Mutating a nanobody against a PPOX class F420-dependent oxidoreductase

The surface covered by this nanobody (VHH) was a patch of strands, helices and loops on its target, a PPOX class F420-dependent oxidoreductase from Halobacteria. All structures and binding effects here were predicted by computation, and none is an experimental finding.

Target sequence: MASIPVEFQDLFERGAPVQLATVLPDGMPHVTPVFAEYDGEHVLFNTMRGRRKERNIRNNPNVGVSVTDPDDPYRYLSISGEVVGVTEDGAVEHVHHIARKFMDVPEYPNLDDEPNPRVVVRIRPVQVRAIDEPERSD

Starting nanobody: QVKLEESGGGLVQAGGSLRLSCAASGSVSEIRAVGWFRQAPGKEREFVADIEWISENTYYADSVKGRFTIYRDNYKNTVYLQMNSLKPEDTAVYYCNAEMKTPLLSYWGQGTQVTVSS

Co-folded model of the target and the binder:
Amino acid sequence: MASIPVEFQDLFERGAPVQLATVLPDGMPHVTPVFAEYDGEHVLFNTMRGRRKERNIRNNPNVGVSVTDPDDPYRYLSISGEVVGVTEDGAVEHVHHIARKFMDVPEYPNLDDEPNPRVVVRIRPVQVRAIDEPERSD
Amino acid sequence: QVKLEESGGGLVQAGGSLRLSCAASGSVSEIRAVGWFRQAPGKEREFVADIEWISENTYYADSVKGRFTIYRDNYKNTVYLQMNSLKPEDTAVYYCNAEMKTPLLSYWGQGTQVTVSS
């Protein structure tokens, strides 16, 4: 089990989307932005059941996550991960939390109009590459 | 805010065709993708097809691949689902869905009934 280096965990607190790669049924990658967090063990994001990324991980739990420093494009995390949980329990509270953090609203506004349940997706990091800008003293 | 209005549902014999329309209004410049889901009684609402607003890349559920075609009329802000070779198992309420550029955010239409008789 890989962990995210403490020195790079700030990247989940910067208010910017991360890039999530999931695997399409034909094996091709599909890359989209998501709002994600790290709880010290898993990378977490929220989605509605039936979305493309949720369908993709149901078929193939292997994912990639790229987290770039919004102020330094040469500082980033590259994470190879595996989805280990997709749960409805706590997902409503979680989507409101994500909306407050990333959308600057008190609650996620469209929940009552959504026909399928929200889920929390938990990604276990398998390989973590943490990259920082090379020193310019050369 | 985006409003979606579906139309084109109805009753059709197996092997027949229908075209569904989804007209988008409001903040249409904020749309990332528009697609169709369907829900048969007692079942979870399931994905059918979608089209990305800018790139027009399309994706289909395996159960409809080769029979259904999704396409967009850029001028009308309308997405169409051409449904050919219809089967009784395609019977459902079909819902249009707009996924917005902002992650998490989407809008849904009220649905249109498609009934395929054998």
């Amino acid at each position: 089990m890989a962990s995210i280096p403490v020195e790079f965990q700030d990247l989940f607190e910067r208010g910017a989307p991360v890039q999530l790669a999931t695997v399409l049924p034909d094996g091709m990658p599909h890359v989209t932005p998501v709002f994600a967090e790290y709880d010290g063990e898993h990378v977490l994001f929220n989605t509605m059941r039936g979305r493309r990324k949720e369908r993709n991980i149901r078929n193939n739990p292997n994912v990639g996550v790229s987290v770039t420093d919004p102020d330094d494009p040469y500082r980033y995390l590259s994470i190879s991960g595996e989805v280990v949980g997709v749960t409805e329990d706590g997902a409503v509270e979680h989507v409101h939390h994500i909306a407050r953090k990333f959308m600057d609203v008190p609650e996620y506004p469209n929940l009552d109009d959504e026909p399928n349940p929200r889920v929390v997706v938990r990604i276990r990091p398998v390989q973590v590459r943490a990259i920082d800008e090379p020193e310019r003293s050369d | 805010q985006v409003k979606l209005e579906e139309s084109g549902g109805g009753l059709v014999q197996a092997g027949g065709s229908l075209r569904l329309s989804c007209a988008a209004s409001g903040s249409v410049s904020e749309i990332r993708a528009v697609g169709w889901f369907r829900q048969a009684p007692g079942k979870e609402r399931e994905f059918v097809a979608d089209i990305e607003w800018i790139s027009e890349n399309t994706y289909y559920a395996d159960s409809v691949k080769g029979r259904f075609t999704i396409y967009r009329d850029n001028y009308k802000n309308t997405v169409y689902l051409q449904m050919n070779s219809l089967k009784p198992e395609d019977t459902a309420v079909y819902y249009c869905n707009a996924e917005m550029k902002t992650p998490l955010l989407s809008y849904w239409g009220q649905g249109t009934q498609v009934t395929v008789s054998s």

Numbering runs sequentially along each chain, without an antibody scheme. Residues belong to the binder unless marked as the target's. Each variant was made from the best design so far.

The first variant combined Y59R in CDR2 with S106N in CDR3. Y59 had rested against target R52, and S106 had formed a backbone hydrogen bond with target N110. It was predicted to perform worse than the starting design, which stayed. No reliable binding position emerged. Arginine may have repelled target R52, but the mutations were not separated.

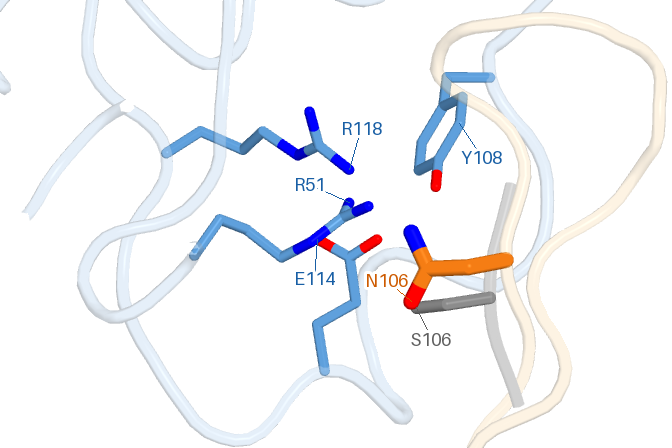
S106N near target R51, Y108, E114 and R118, with the old side chain gray, the new one orange and target residues blue. Dashes in these pictures mark polar contacts in a single prediction; the text goes by what most predictions agree on, which may be fewer bonds.

P103R replaced a CDR3 proline lying against target P33, V34 and F35. The computed verdict was strongly detrimental, and the complex could not be modelled reliably. A long, charged side chain probably suited this nonpolar patch poorly.

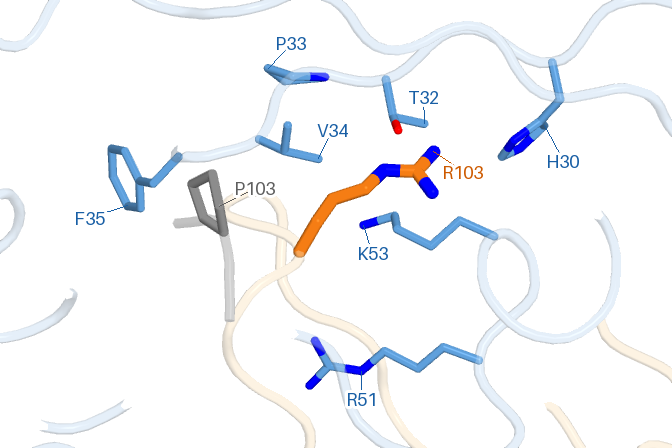
P103R beside target P33, V34, F35 and R51.

T102S and L104Y came together in CDR3. T102 had grazed target M103, while L104 had nestled among target F35, N46, V95, I98 and Y108, with backbone hydrogen bonds to target Y108 and R118. Predicted affinity fell sharply, and the binder's placement was uncertain. Tyrosine may have been too large for the pocket, although T102S could have contributed.

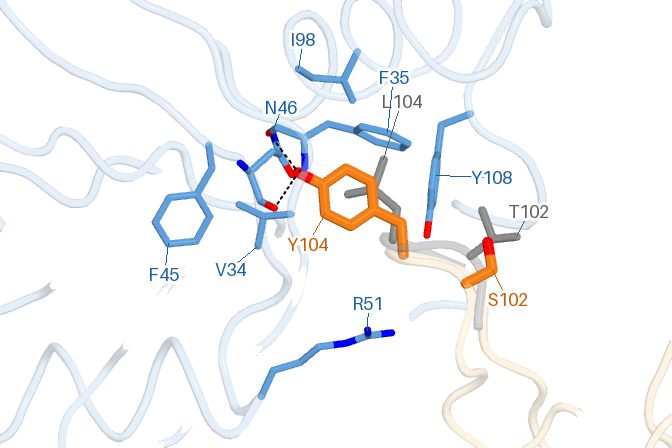
L104Y and T102S with target F35, N46, I98 and Y108.

L105I altered a CDR3 leucine that only brushed target Y108, P109 and N110. Affinity was estimated to be close to that of the starting design, which was kept. Isoleucine leaned on target M103, apparently an even trade between similar nonpolar side chains.

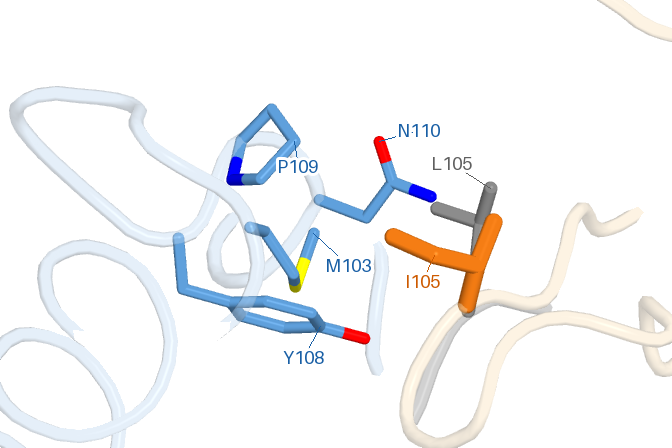
L105I near target M103, Y108, P109 and N110.

T102H and L105Y put rings at two lightly engaged positions, the first near target M103 and the second near target Y108, P109 and N110. The variant was predicted to perform on par with the starting design and was not adopted. H102 met target F35 and M103. Y105 lay against target M103, Y108, P109 and N110 and formed a backbone hydrogen bond with target R51. L104 lost target N46, but the contacts did not clearly explain the lack of gain.

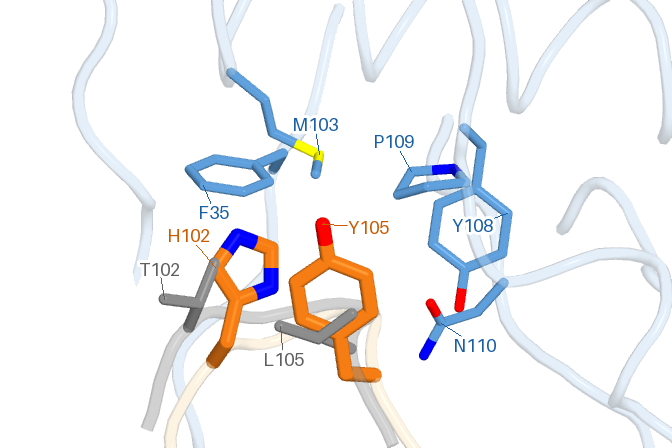
L105Y and T102H with target F35, M103, Y108, P109 and N110.

Y59R was next paired with P103G, changing the residues that touched target R52 and target P33 to F35, respectively. The pair was computed to be highly detrimental and gave no dependable complex. Glycine would remove proline's nonpolar ring and loosen the loop, though its effect could not be separated from the arginine's.

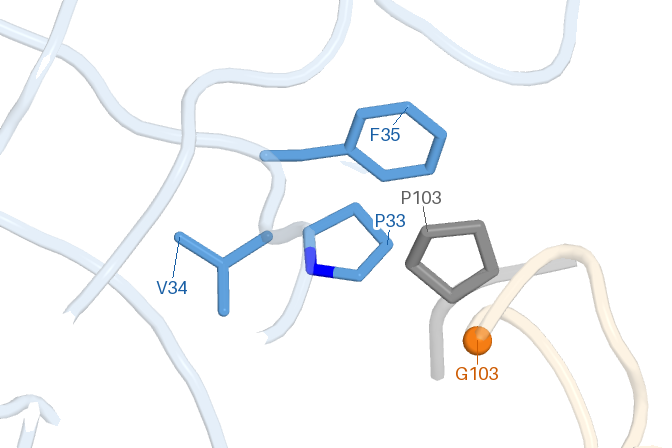
P103G, laid onto the earlier design's pose, with target P33, V34 and F35.

M100L and T102H changed a CDR3 methionine with no lasting target contact and the threonine at the edge of target M103. Predicted affinity increased, making this the best design so far. L100 still made no consistent contact, while H102 again met target F35 and M103. P103 gained a backbone hydrogen bond with target R51 and L105 settled against target Y108, although L104 lost target N46 and V95. T102H had brought no gain alongside L105Y, so leucine may have helped by shaping the loop, but neither mutation was isolated.

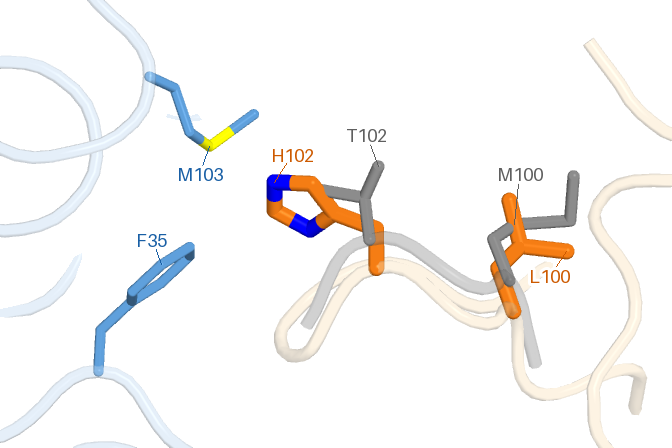
T102H and M100L with target F35 and M103.

E52L and Y59R both fell in CDR2, where E52 had skimmed target H30 and Y59 now touched target L24 and R52. Affinity was estimated to be far below that of the best design so far, and no trustworthy binding position was found. Removing a negative charge and adding a positive one plausibly clashed with target R52 and R55.

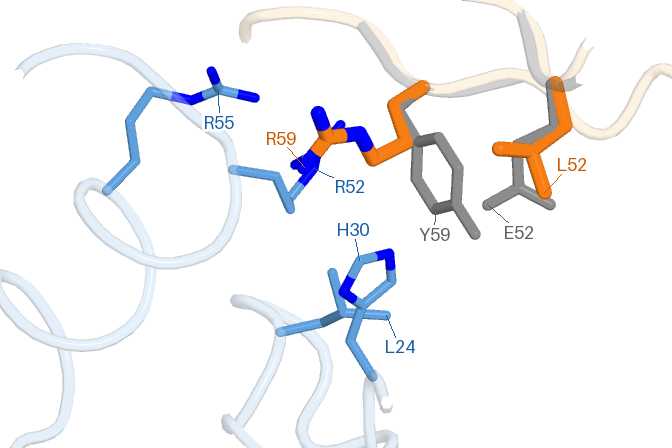
Y59R and E52L, laid onto the earlier design's pose, with target L24, H30, R52 and R55.

P103V was combined with L105R. The proline had touched target P33 and F35, with a backbone hydrogen bond to target R51, and the leucine had contacted target Y108 and N110. The variant was predicted to perform much worse than the best design so far and could not be placed reliably. Either a lost backbone constraint or added positive charge could have been responsible.

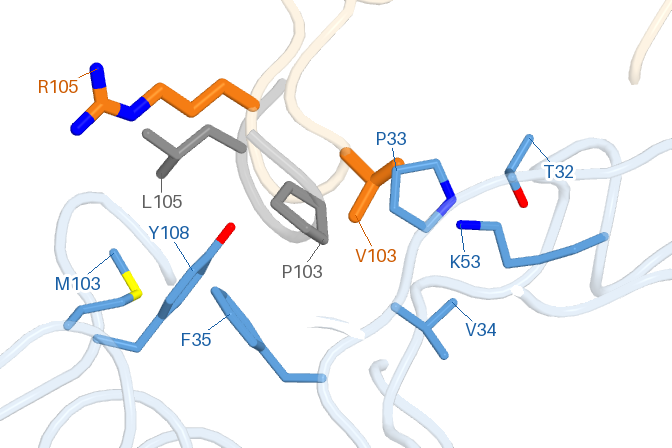
P103V and L105R with target P33, F35, M103 and Y108.

K101E reversed the charge of a CDR3 residue with no persistent target contact. The computed verdict was strongly beneficial, and it became the best design so far. E101 itself only grazed target P33. Elsewhere, R32 in CDR1 hydrogen-bonded to target H30 and met target R52, and D50 gained a salt bridge with target R55, while P103 and S106 lost backbone hydrogen bonds. Removing a positive charge may have eased the approach to this arginine-rich surface.

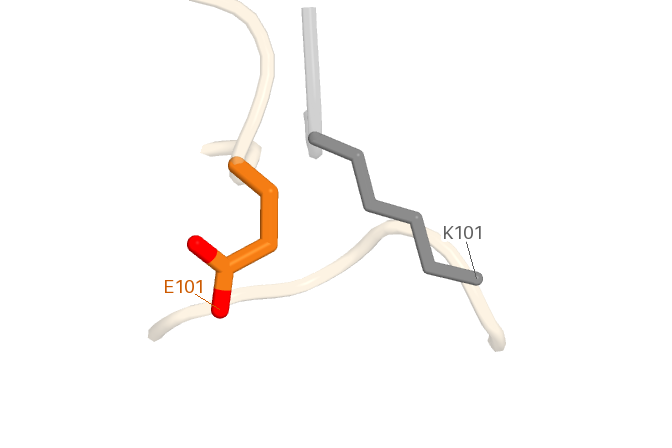
K101E, with no target residue close enough to be drawn.

S106A and Y107E changed two CDR3 residues that brushed target N110, the serine also skimming target M48 and R51. Predicted affinity decreased, and both were dropped. A106 stayed marginally near target N110, E107 found no stable partner, and R32 shifted from target R52 toward target V31 and T32. Extra negative charge did not appear to help everywhere, though the cause of the loss was unclear.

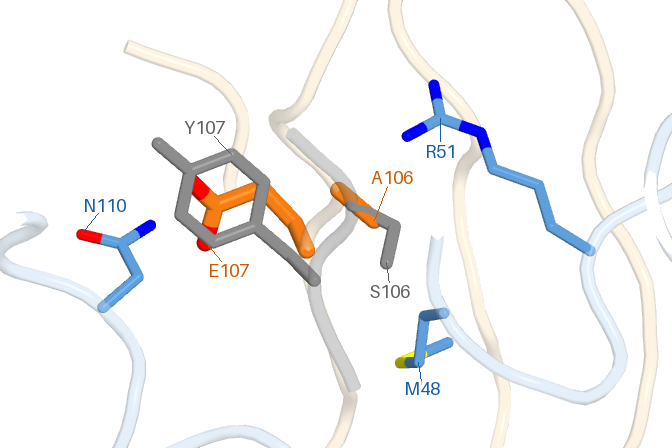
S106A and Y107E with target M48, R51 and N110.

L105H replaced a leucine that now lay against target Y108 and N110 and formed a backbone hydrogen bond with target R51. Affinity was estimated to be lower than that of the best design so far. Of those partners, histidine kept only target N110, and R32 lost its hydrogen bond to target H30. The more polar ring probably covered the target's nonpolar surface less well.

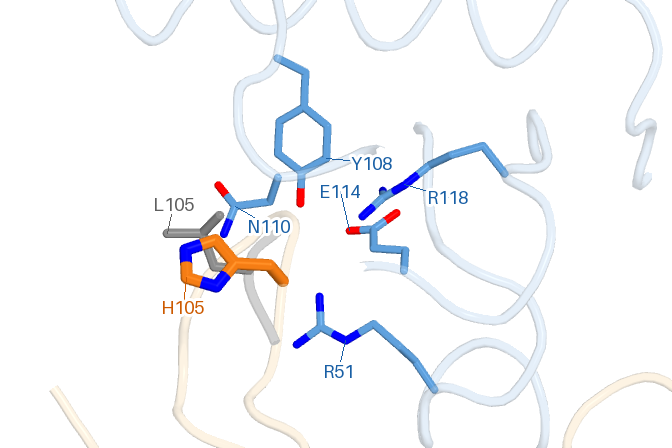
L105H with target R51, Y108 and N110.

P103V was then made alone, at the proline resting on target P33, V34 and F35. It was predicted to perform far worse than the best design so far, with no credible complex. Since valine is also small and nonpolar, proline's ring shape or its restraint on the backbone was probably what mattered.

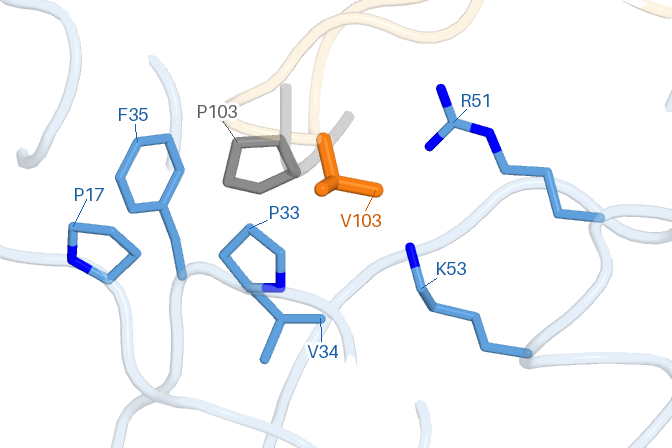
P103V with target P17, P33, V34 and F35.

L100Y and L104I changed two leucines that formed backbone hydrogen bonds with target R51. L104 had also touched target F35, V95 and Y108 and bonded through the backbone with target Y108 and R118. The pair was computed to be severely detrimental. I104 kept those contacts and added target I98, but Y100 barely reached target R51, and E99 and H102 lost hydrogen bonds to target R52 and R51, respectively. Tyrosine may have distorted the loop, though isoleucine's branching could also have mattered.

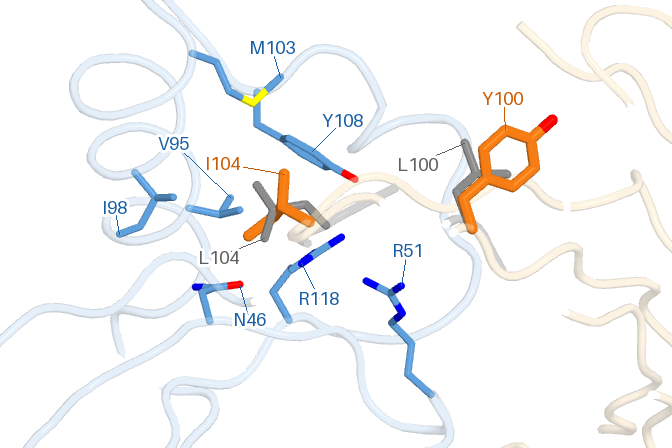
L104I and L100Y with target R51, V95, I98, Y108 and R118.

E101W and L105Y replaced the glutamate that grazed target P33 and the leuc​ine that contacted target R51, Y108 and N110. Predicted affinity increased, and both were carried forward. W101 rested on target T32, while Y105 retained leucine's contacts and added target M103 and P109. R32 stayed against target H30 without its hydrogen bond. Broader aromatic contact may have helped, but neither mutation could be credited alone. Position 101 evidently did not require a negative charge.

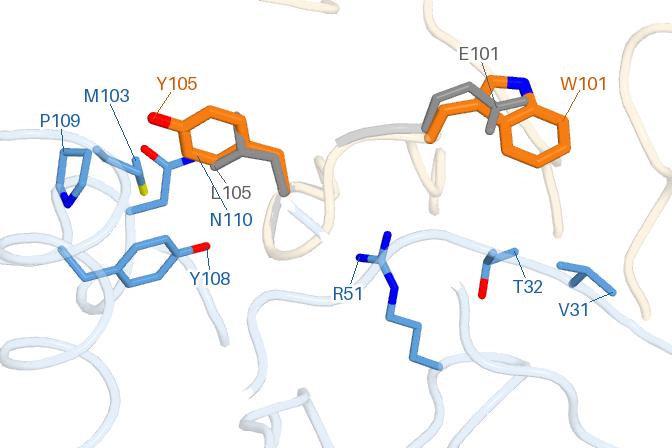
L105Y and E101W with target T32, R51, M103, Y108, P109 and N110.

This variant was the overall best. It carried M100L, K101W, T102H and L105Y, had a confidently modelled interface, and was predicted to bind far better than the starting design.

Final nanobody: QVKLEESGGGLVQAGGSLRLSCAASGSVSEIRAVGWFRQAPGKEREFVADIEWISENTYYADSVKGRFTIYRDNYKNTVYLQMNSLKPEDTAVYYCNAELWHPLYSYWGQGTQVTVSS

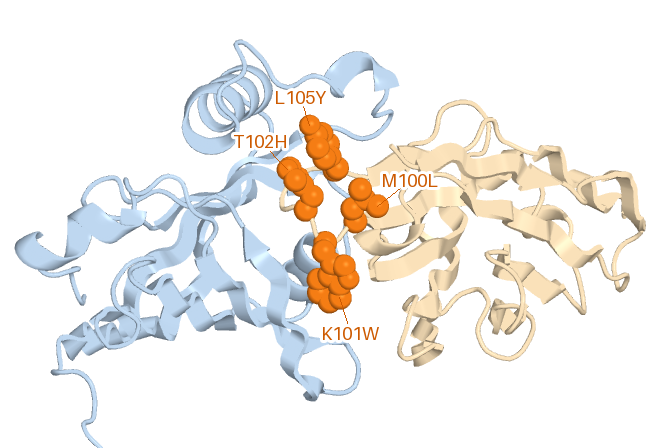
The final complex, with the target pale blue, the binder pale orange and side chains that differ from the start as orange spheres.

The predictions favored a CDR3 with proline at 103 against target P33 to F35 and leucine at 104 among target F35, V95 and Y108, although L104 was never mutated alone. Around this core they favored, in combination, leucine at 100, tryptophan at 101, histidine at 102 and tyrosine at 105, with the loop's backbone hydrogen-bonding to target R51. Glutamate at 101 also did much better than lysine.

Acidic side chains met the target's arginines, E99 pairing with target R51 and D50 with target R52 and R55, while framework F37, R45, F47 and W108 supplied further contact. None of these was mutated, so their importance was inferred from the models. The predictions argued against replacing P103 and against lysine at 101 or histidine at 105. Less certainly, because these were tried only alongside other mutations, they disfavored arginine at 59 or 105, tyrosine at 100, and changes to E52, L104, S106 or Y107.